Antibody Fv variants against a Mesorhizobium DUF5615 protein

The target is a DUF5615 domain-containing protein from an unclassified Mesorhizobium: MLKLMLDENISPALNKPLWEMQVDTTSTRDRNMLKAGDHEVWKVAQDEDRSVVTINYGDFERLARLTPRHAGLVIIPSGRGRDGQLKLIQSVVESVRAENAVLPSFRGRVFKISEDGTISVEQTPDPQAARVALRVVS

The starting Fv, numbered sequentially along its heavy (H:) and light (L:) chains, is: VH: EVQLQQSGAELVKPGASVKLSCKASGYNITFLIIYWVKQRPGQGPEWIGEIKPKTGTTKFNEKFKSKATLTVDKSSSTAYIQLSSLTSEDSAVYYCSSTGFLRNPALSGLYWGQGTTLTVSS VL: DVVMTQTPKFLLVSAGDRVTITCKASQSVNDRLAWYQQKPGQSPKLLIYYADRRYTGVPDRFTGSGYGTDFTFTISAVQAEDLAVYFCQQLNSYPTTFGGGTKLEIK

This is the structural model for those sequences.
Amino acid sequence: MLKLMLDENISPALNKPLWEMQVDTTSTRDRNMLKAGDHEVWKVAQDEDRSVVTINYGDFERLARLTPRHAGLVIIPSGRGRDGQLKLIQSVVESVRAENAVLPSFRGRVFKISEDGTISVEQTPDPQAARVALRVVS
Amino acid sequence: EVQLQQSGAELVKPGASVKLSCKASGYNITFLIIYWVKQRPGQGPEWIGEIKPKTGTTKFNEKFKSKATLTVDKSSSTAYIQLSSLTSEDSAVYYCSSTGFLRNPALSGLYWGQGTTLTVSS
Amino acid sequence: DVVMTQTPKFLLVSAGDRVTITCKASQSVNDRLAWYQQKPGQSPKLLIYYADRRYTGVPDRFTGSGYGTDFTFTISAVQAEDLAVYFCQQLNSYPTTFGGGTKLEIK
């Protein structure tokens, strides 16, 4: 099940249309966390298995690098209205669902959407997975 | 909590067909995905396929695509598997399971029915 | 199809022993790996999901680890009630596939 935490710069009006797509969505506004620091928002999101959606990836991107196998991070461009934000988030949701995974998930990945709508995905390194990956065939 | 109640044991002859049921309660079945598993003694389980009750859309393990038909009756909240052209290799316990209940993020996991024993004997 | 190779197939141990079970996937399944306990005559019960997260109410003696292709399930101090078959399931790729199982018996 895809689950999102919308940061303060993402319209909470997106909750309903995302729920209609079967995306379990809440926001910092719904959680009375508008004055919470990014670290606190991040912790709540990890505890609830929610990917954070934000316009500003400075602190969240750093937190993602420090959190092996985190619940996911989605960074969208600034300067979009409600409908523009919705279209971008819908495109990421559809991209993840199109991977044909048994359990679709943002987990362990940072999704960055560029101004032209292109989605780039970076897998956060897991130290144990990195050691396994470096064991090349003898 | 989602609960999955399966139909009782079946004893059938080779070449026959059988239809097994899985009734969902505790939530609207149209918000679930129902999948089916075959388990023979001493072997690991095998995933047969899944159905989305809202749309009737199915997805199958290729091994079972010609053996199994998945359906759902929304009004009774019951999913079905029909197994055709039965042989002794179809003798197994058949489980239904659910991959989706959306309101508990920590439990977006699997729910299992109690299983139905199918015996195919001449 | 992703083949899940589970070892060992059988363990006979004493109460209090540490048990280790492994699953190897034929290709990466990332962390989409679950562990189940199936007691005689019962349906499977979920113990571990996302490779290392305990399901609600599962005792802390049950742990999982791994990422990619190599996964480990451990019981730190086995109890008599842990008599069961244990198996993994990859939930990354269709068709979802299971390990062959490990029968755990206690002396």
């Amino acid at each position: 099940m895809l689950k999102l935490m919308l940061d303060e710069n993402i319209s909470p009006a997106l909750n309903k249309p995302l729920w209609e797509m079967q995306v379990d969505t809440t926001s910092t506004r719904d959680r009375n966390m508008l004055k919470a620091g990014d670290h606190e928002v991040w912790k709540v999101a990890q505890d609830e298995d929610r990917s954070v959606v934000t316009i500003n990836y400075g602190d969240f991107e750093r937190l993602a690098r420090l959190t092996p196998r985190h619940a996911g991070l989605v960074i969208i461009p600034s300067g979009r209205g409600r409908d523009g934000q919705l279209k971008l988030i819908q495109s990421v949701v559809e991209s993840v669902r199109a991977e044909n995974a048994v359990l679709p998930s943002f987990r362990g990945r940072v999704f960055k959407i560029s101004e032209d709508g292109t989605i780039s995905v970076e897998q956060t390194p897991d130290p144990q997975a990195a050691r396994v990956a470096l064991r090349v065939v003898s | 909590e989602v609960q999955l109640q399966q139909s009782g044991a079946e004893l059938v002859k080779p070449g026959a067909s059988v239809k097994l049921s899985c009734k969902a309660s505790g939530y609207n079945i149209t918000f679930l995905i129902i999948y089916w598993v075959k388990q023979r003694p001493g072997q690991g389980p095998e995933w047969i396929g899944e159905i989305k009750p809202k749309t009737g859309t199915t997805k199958f393990n290729e091994k079972f695509k010609s053996k199994a038909t998945l359906t759902v009756d929304k009004s009774s909240s019951t999913a079905y598997i029909q197994l055709s052209s039965l042989t002794s290799e179809d003798s197994a316990v058949y489980y239904c399971s659910s991959t989706g209940f959306l309101r508990n993020p920590a439990l977006s996991g699997l729910y299992w029915g109690q299983g139905t024993t199918l015996t195919v004997s001449s | 199809d992703v083949v899940m190779t589970q070892t060992p197939k059988f363990l006979l141990v004493s109460a209090g022993d540490r048990v280790t079970i492994t699953c190897k996937a034929s290709q990466s399944v990332n962390d989409r790996l679950a562990w189940y306990q199936q007691k005689p005559g019962q349906s499977p019960k979920l113990l571990i999901y996302y490779a290392d997260r305990r399901y609600t109410g599962v005792p802390d003696r049950f742990t999982g680890s791994g990422y990619g292709t190599d996964f480990t399930f451990t019981i730190s101090a086995v109890q008599a009630e842990d008599l069961a078959v244990y198996f993994c399931q990859q939930l990354n790729s269709y068709p979802t596939t299971f390990g062959g199982g490990t029968k755990l018996e206690i002396k």

All structures and binding changes here are computed predictions, not laboratory measurements.

The variant with H:Phe31→Leu, L:Asp52→Arg and L:Arg53→Lys behaves in prediction as a poorer binder than the starting design, which remains the reference, meaning the best design so far. The edits remove an aromatic ring from CDR-H1 and make CDR-L2 more positive. Neither design can be placed reliably on the target, so contacts cannot explain the decline.

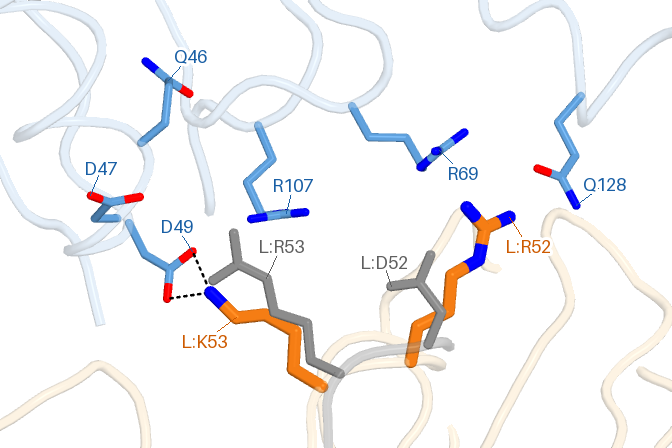
L:Asp52→Arg and L:Arg53→Lys are shown with old side chains in gray, new ones in orange and target residues, including Asp49, Arg69 and Arg107, in blue. In every panel, a dashed line is a polar contact in that particular model; the text goes by what most predictions agree on, which may be fewer bonds.

The predicted effect of H:Lys52→Asn is much stronger binding. The Fv now takes up a defined position, with the new CDR-H2 asparagine hydrogen bonding to target Gln22. A short, neutral amide probably fits beside that glutamine better than a long, charged lysine does. This variant becomes the reference.

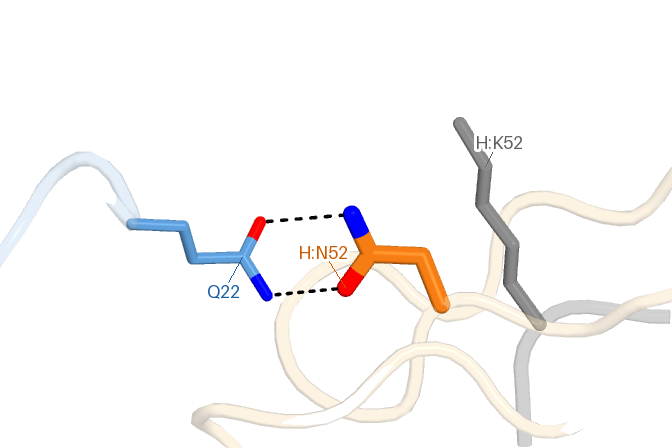
H:Lys52→Asn is shown with target Gln22.

H:Thr99→Asp greatly destabilizes the modelled complex. This CDR-H3 threonine only grazes target Met1, yet with aspartate the Fv has no dependable placement. So faint a contact hardly explains the loss, though a charge at the base of the loop might disturb its shape. Threonine stays.

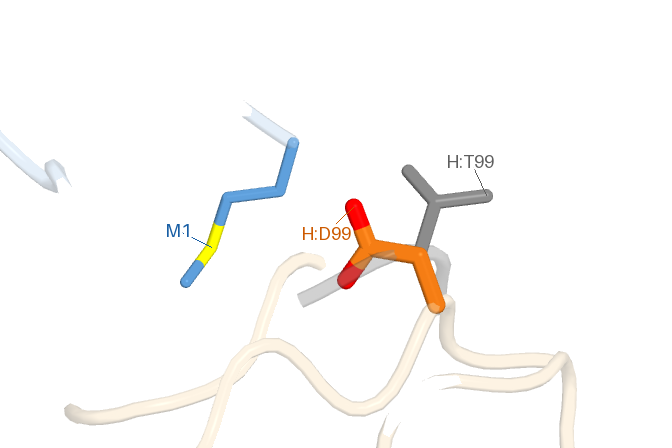
H:Thr99→Asp is shown with target Met1.

Combining H:Ser108→Val, L:Tyr94→Trp and L:Thr96→Ser gives a large predicted affinity loss. In the reference, CDR-L3 lays L:Tyr94 against target Asn100, Ala101 and Val102, and L:Thr96 against Val102, while H:Ser108 in CDR-H3 brushes target Met1 and Lys3. The variant has no clear binding mode and is dropped. The bulkier tryptophan or the nonpolar valine may fit badly, but the edits' effects are not separated here.

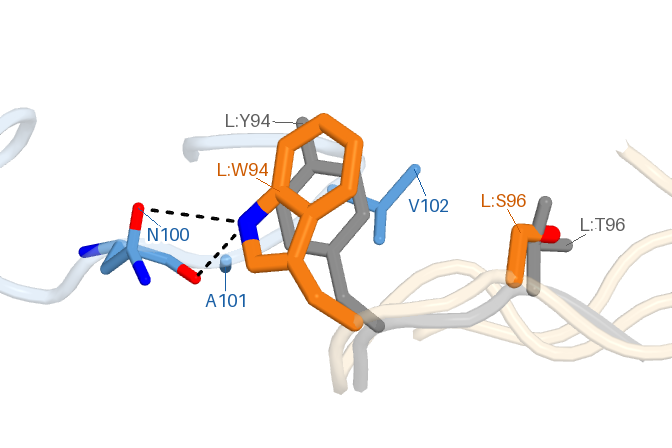
L:Tyr94→Trp and L:Thr96→Ser are shown with target Asn100, Ala101 and Val102.

Once H:Lys54→Glu is in the sequence, affinity is expected to be far lower. The CDR-H2 lysine rests against target Glu20 and Gln22, forming a salt bridge with Glu20 and a hydrogen bond to its backbone. Glutamate would put like charges together, which plausibly explains why the Fv no longer docks convincingly. Lysine is retained.

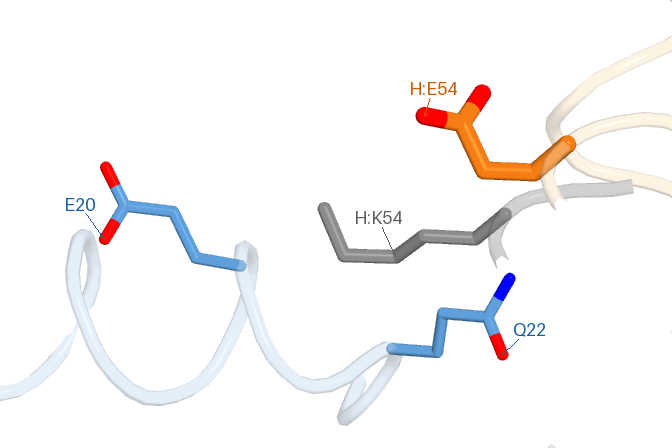
H:Lys54→Glu is shown with target Glu20 and Gln22.

The variant with L:Thr96→Ser alone is modelled as an improved binder and becomes the reference. Both side chains contact target Val102, but with serine, L:Leu91 gains a backbone-to-backbone hydrogen bond to that valine, while L:Tyr50 loses a hydrogen bond to target Ser105. Removing a methyl group may let CDR-L3 settle closer to the target loop. The earlier loss with this serine present therefore probably arose from H:Val108, L:Trp94 or both.

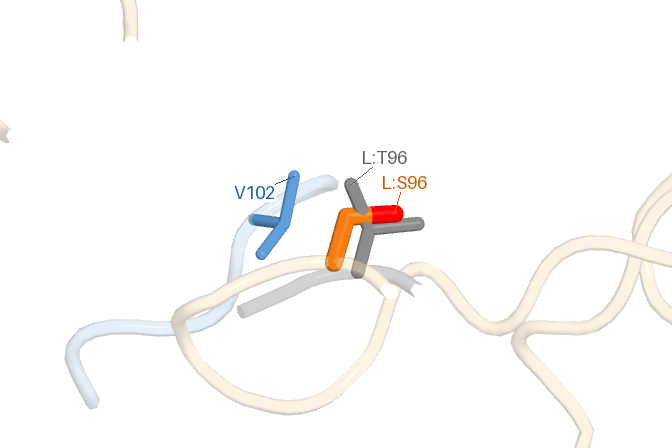
L:Thr96→Ser is shown with target Val102.

The expected effect of H:Leu102→Phe, L:Tyr50→His and L:Arg53→Tyr is much weaker binding. In the reference, H:Leu102 in CDR-H3 lies against target Met1. In CDR-L2, L:Tyr50 covers target Leu103, Ser105 and Arg107, and L:Arg53, though near the like-charged Arg107, forms a salt bridge with target Asp49 and a hydrogen bond to the backbone of target Gln46. The variant cannot be positioned with confidence and is set aside. Losing the salt bridge is a plausible cause, but any of the edits could contribute.

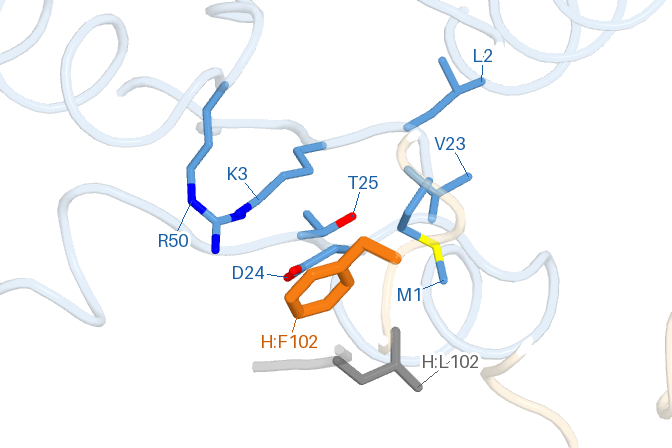
H:Leu102→Phe is laid onto the reference pose, with target residues including Met1, Lys3 and Asp24.

H:Pro105→Tyr with L:Leu91→Phe leaves the computed stability of the complex about unchanged. At H:105, in CDR-H3, either residue merely skims target Arg31 and Arg50. L:Phe91 still sits against target Val102 and Leu103 but lacks leucine's backbone hydrogen bonds to them, and L:Arg32 loses its bond to the Leu103 backbone. The contacts do not show what offsets these losses. Neither edit is kept.

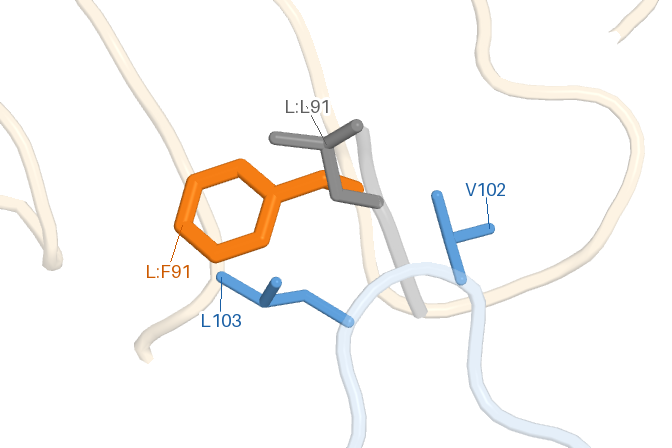
L:Leu91→Phe is shown with target Val102 and Leu103.

H:Phe31→Tyr gives approximate parity in predicted affinity. Phenylalanine in CDR-H1 leans on target Trp19, whereas tyrosine makes only a glancing contact with target Met1. This suggests that the aromatic contact with Trp19 contributes little. The reference stands.

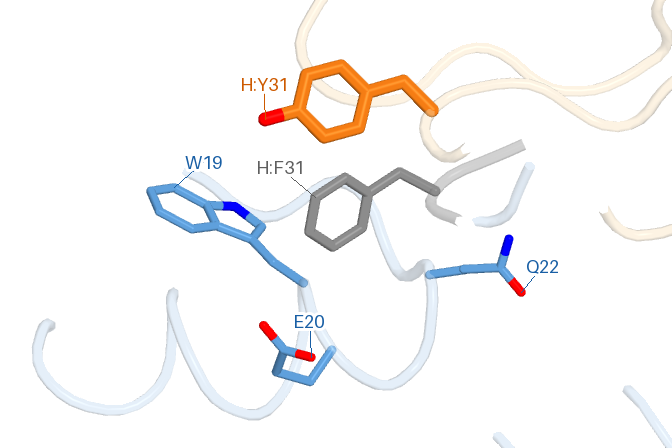
H:Phe31→Tyr is shown with target Trp19, Glu20 and Gln22.

With H:Leu102→Thr, H:Arg103→Lys and H:Asn104→Asp in the sequence, affinity is predicted to stay about the same. Threonine trades leucine's packing against target Met1 for a light touch on target Asp24, and lysine meets target Trp19 as arginine did. Aspartate gives up asparagine's faint contacts with target Lys3, Asp24 and Arg50. This stretch of CDR-H3 appears tolerant, and the edits are not carried forward.

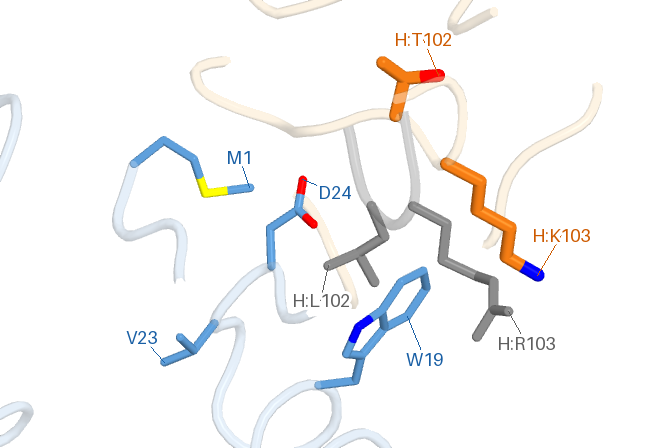
H:Leu102→Thr and H:Arg103→Lys are shown with target Met1, Trp19, Val23 and Asp24.

Variant L:Tyr94→Asn behaves in prediction as a severely compromised binder. Tyrosine spans target Asn100, Ala101 and Val102, while asparagine engages only Asn100, through packing and side-chain and backbone hydrogen bonds. H:Lys59 loses its hydrogen bond to Asn100, and L:Arg32 shifts from the backbone of target Leu103 to that of Arg107. The new polar bonds apparently cannot replace a broad ring lying along the loop, so tyrosine stays.

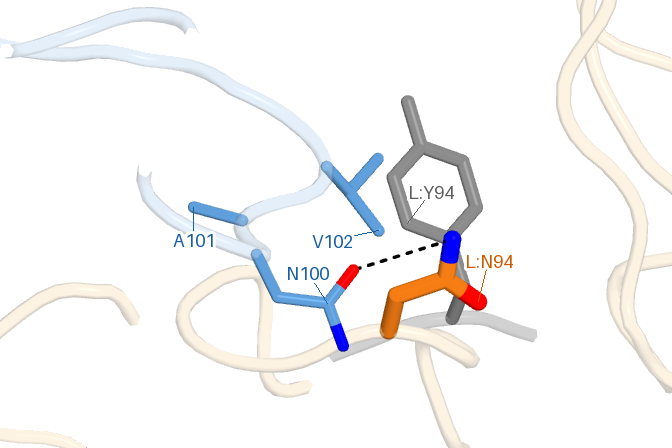
L:Tyr94→Asn is shown with target Asn100, Ala101 and Val102.

The computed effect of H:Ala106→Gly, L:Asn30→Asp and L:Leu91→Phe is stronger binding, and all three enter the reference. Where alanine had no lasting contact, the H:Gly106 backbone hydrogen bonds to target Asp49. Nearby in CDR-H3, the H:Asn104 backbone bonds to target Lys3 and H:Leu107 meets target Leu103, although H:Arg103 leaves target Trp19. Position L:30 in CDR-L1 has no stable contact before or after, and L:Phe91 again keeps its packing but loses its backbone bonds. Glycine's flexibility may let CDR-H3 fit more closely, though that edit is not tested alone.

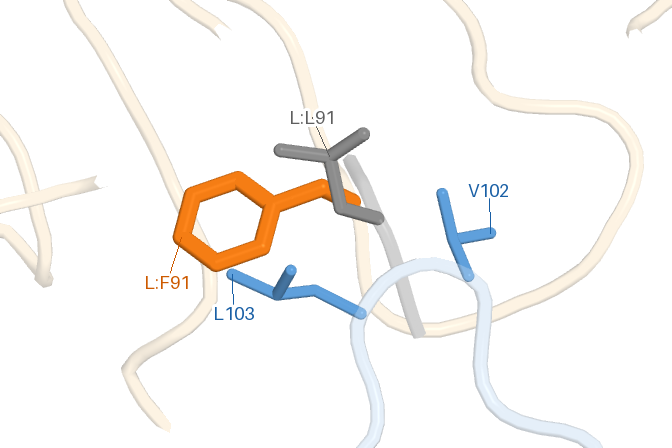
L:Leu91→Phe is shown in this variant with target Val102 and Leu103.

L:Asp31→Leu with the reversion L:Phe91→Leu stabilizes the predicted complex, and this variant becomes the reference. In CDR-L1, L:Leu31 gives up aspartate's salt bridge with target Arg107 and lies against both Arg69 and Arg107 of the target, presumably along their nonpolar stems. L:Leu91 recovers its backbone bonds to target Val102 and Leu103. Meanwhile H:Phe101 gains contact with target Gln22 and Asp24, and H:Arg103 returns to Trp19, while the newly made H:Asn104 and H:Leu107 contacts disappear. Either edit, or both, could account for the gain.

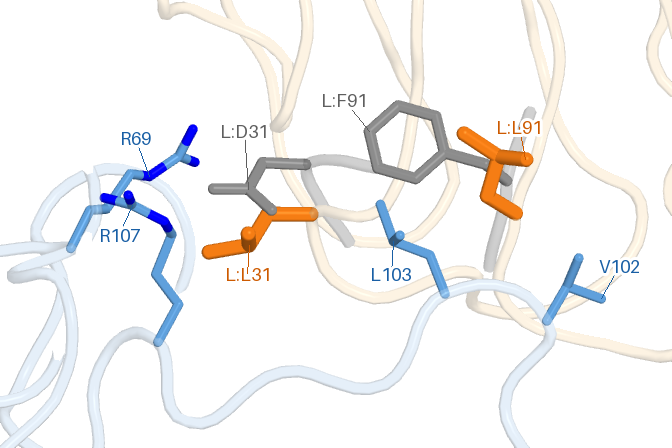
L:Asp31→Leu and L:Phe91→Leu are shown with target Arg69, Val102, Leu103 and Arg107.

H:Leu102→His leaves predicted affinity roughly level and is not adopted. Both residues hydrogen bond to target Asp24 through their own backbone, which may be why the side chain matters little.

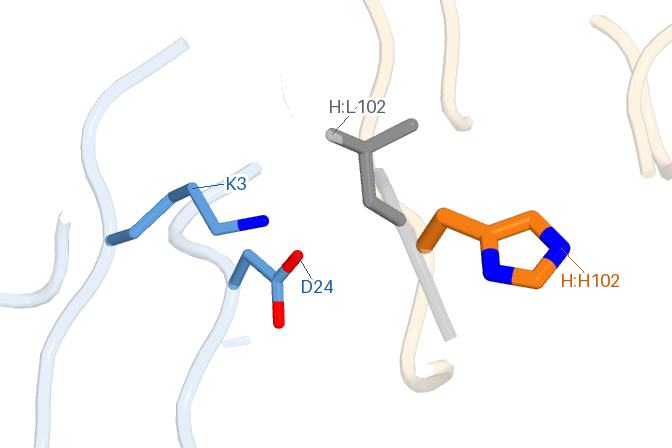
H:Leu102→His is shown with target Lys3 and Asp24.

Once H:Leu102→Gln is in place, expected affinity is essentially unchanged. Glutamine only just reaches target Asp24, without the backbone hydrogen bond, and H:Arg103 loses contact with target Trp19. Neither interaction seems essential, and the reference keeps leucine.

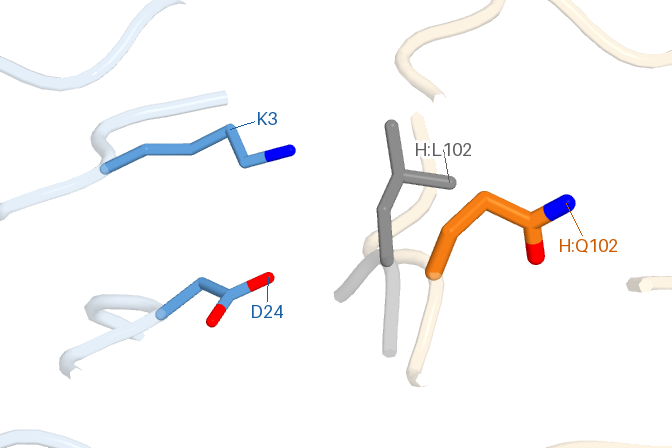
H:Leu102→Gln is shown with target Lys3 and Asp24.

The best design overall carries H:Lys52→Asn, H:Ala106→Gly, L:Asn30→Asp, L:Asp31→Leu and L:Thr96→Ser. It has a confidently modelled interface and is predicted to bind far better than the starting Fv.

Its sequence is: VH: EVQLQQSGAELVKPGASVKLSCKASGYNITFLIIYWVKQRPGQGPEWIGEINPKTGTTKFNEKFKSKATLTVDKSSSTAYIQLSSLTSEDSAVYYCSSTGFLRNPGLSGLYWGQGTTLTVSS VL: DVVMTQTPKFLLVSAGDRVTITCKASQSVDLRLAWYQQKPGQSPKLLIYYADRRYTGVPDRFTGSGYGTDFTFTISAVQAEDLAVYFCQQLNSYPSTFGGGTKLEIK

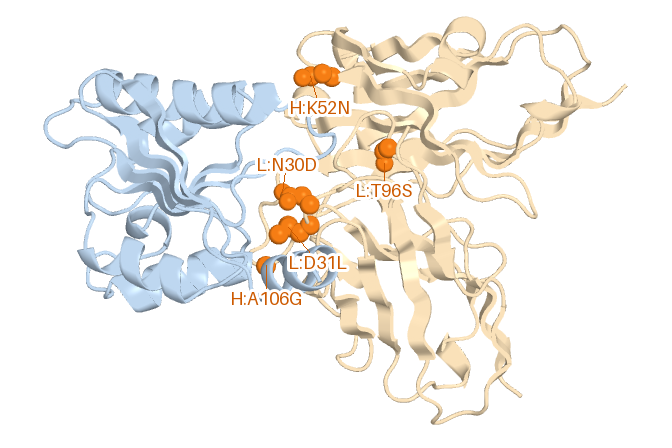
The final complex is shown with the target in pale blue, the binder in pale orange and side chains that differ from the start as orange spheres.

The predictions favor a binder that holds the target's Asn100 to Leu103 loop with CDR-L3. That means tyrosine at L:94 for broad packing, a small serine at L:96, and backbone pairing from L:Leu91 and L:Asn92, although phenylalanine at L:91 is tolerated in combination. In CDR-H2, they favor a neutral amide at H:52 facing target Gln22 and a positive side chain at H:54 beside target Glu20.

Support is less direct, because the edits came in groups, for glycine at H:106, leucine at L:31 against the target's arginines, and keeping L:Tyr50 and the salt bridge from L:Arg53 to target Asp49. H:Phe101 spreads across target Met1 and Gln22 to Asp24 but is never varied. H:31 and H:102 to H:104 accept several substitutions without predicted gain.

The predictions argue most clearly against lysine at H:52, an acidic residue at H:54 or H:99, and exchanging the L:94 ring for a small polar side chain, even one that adds hydrogen bonds.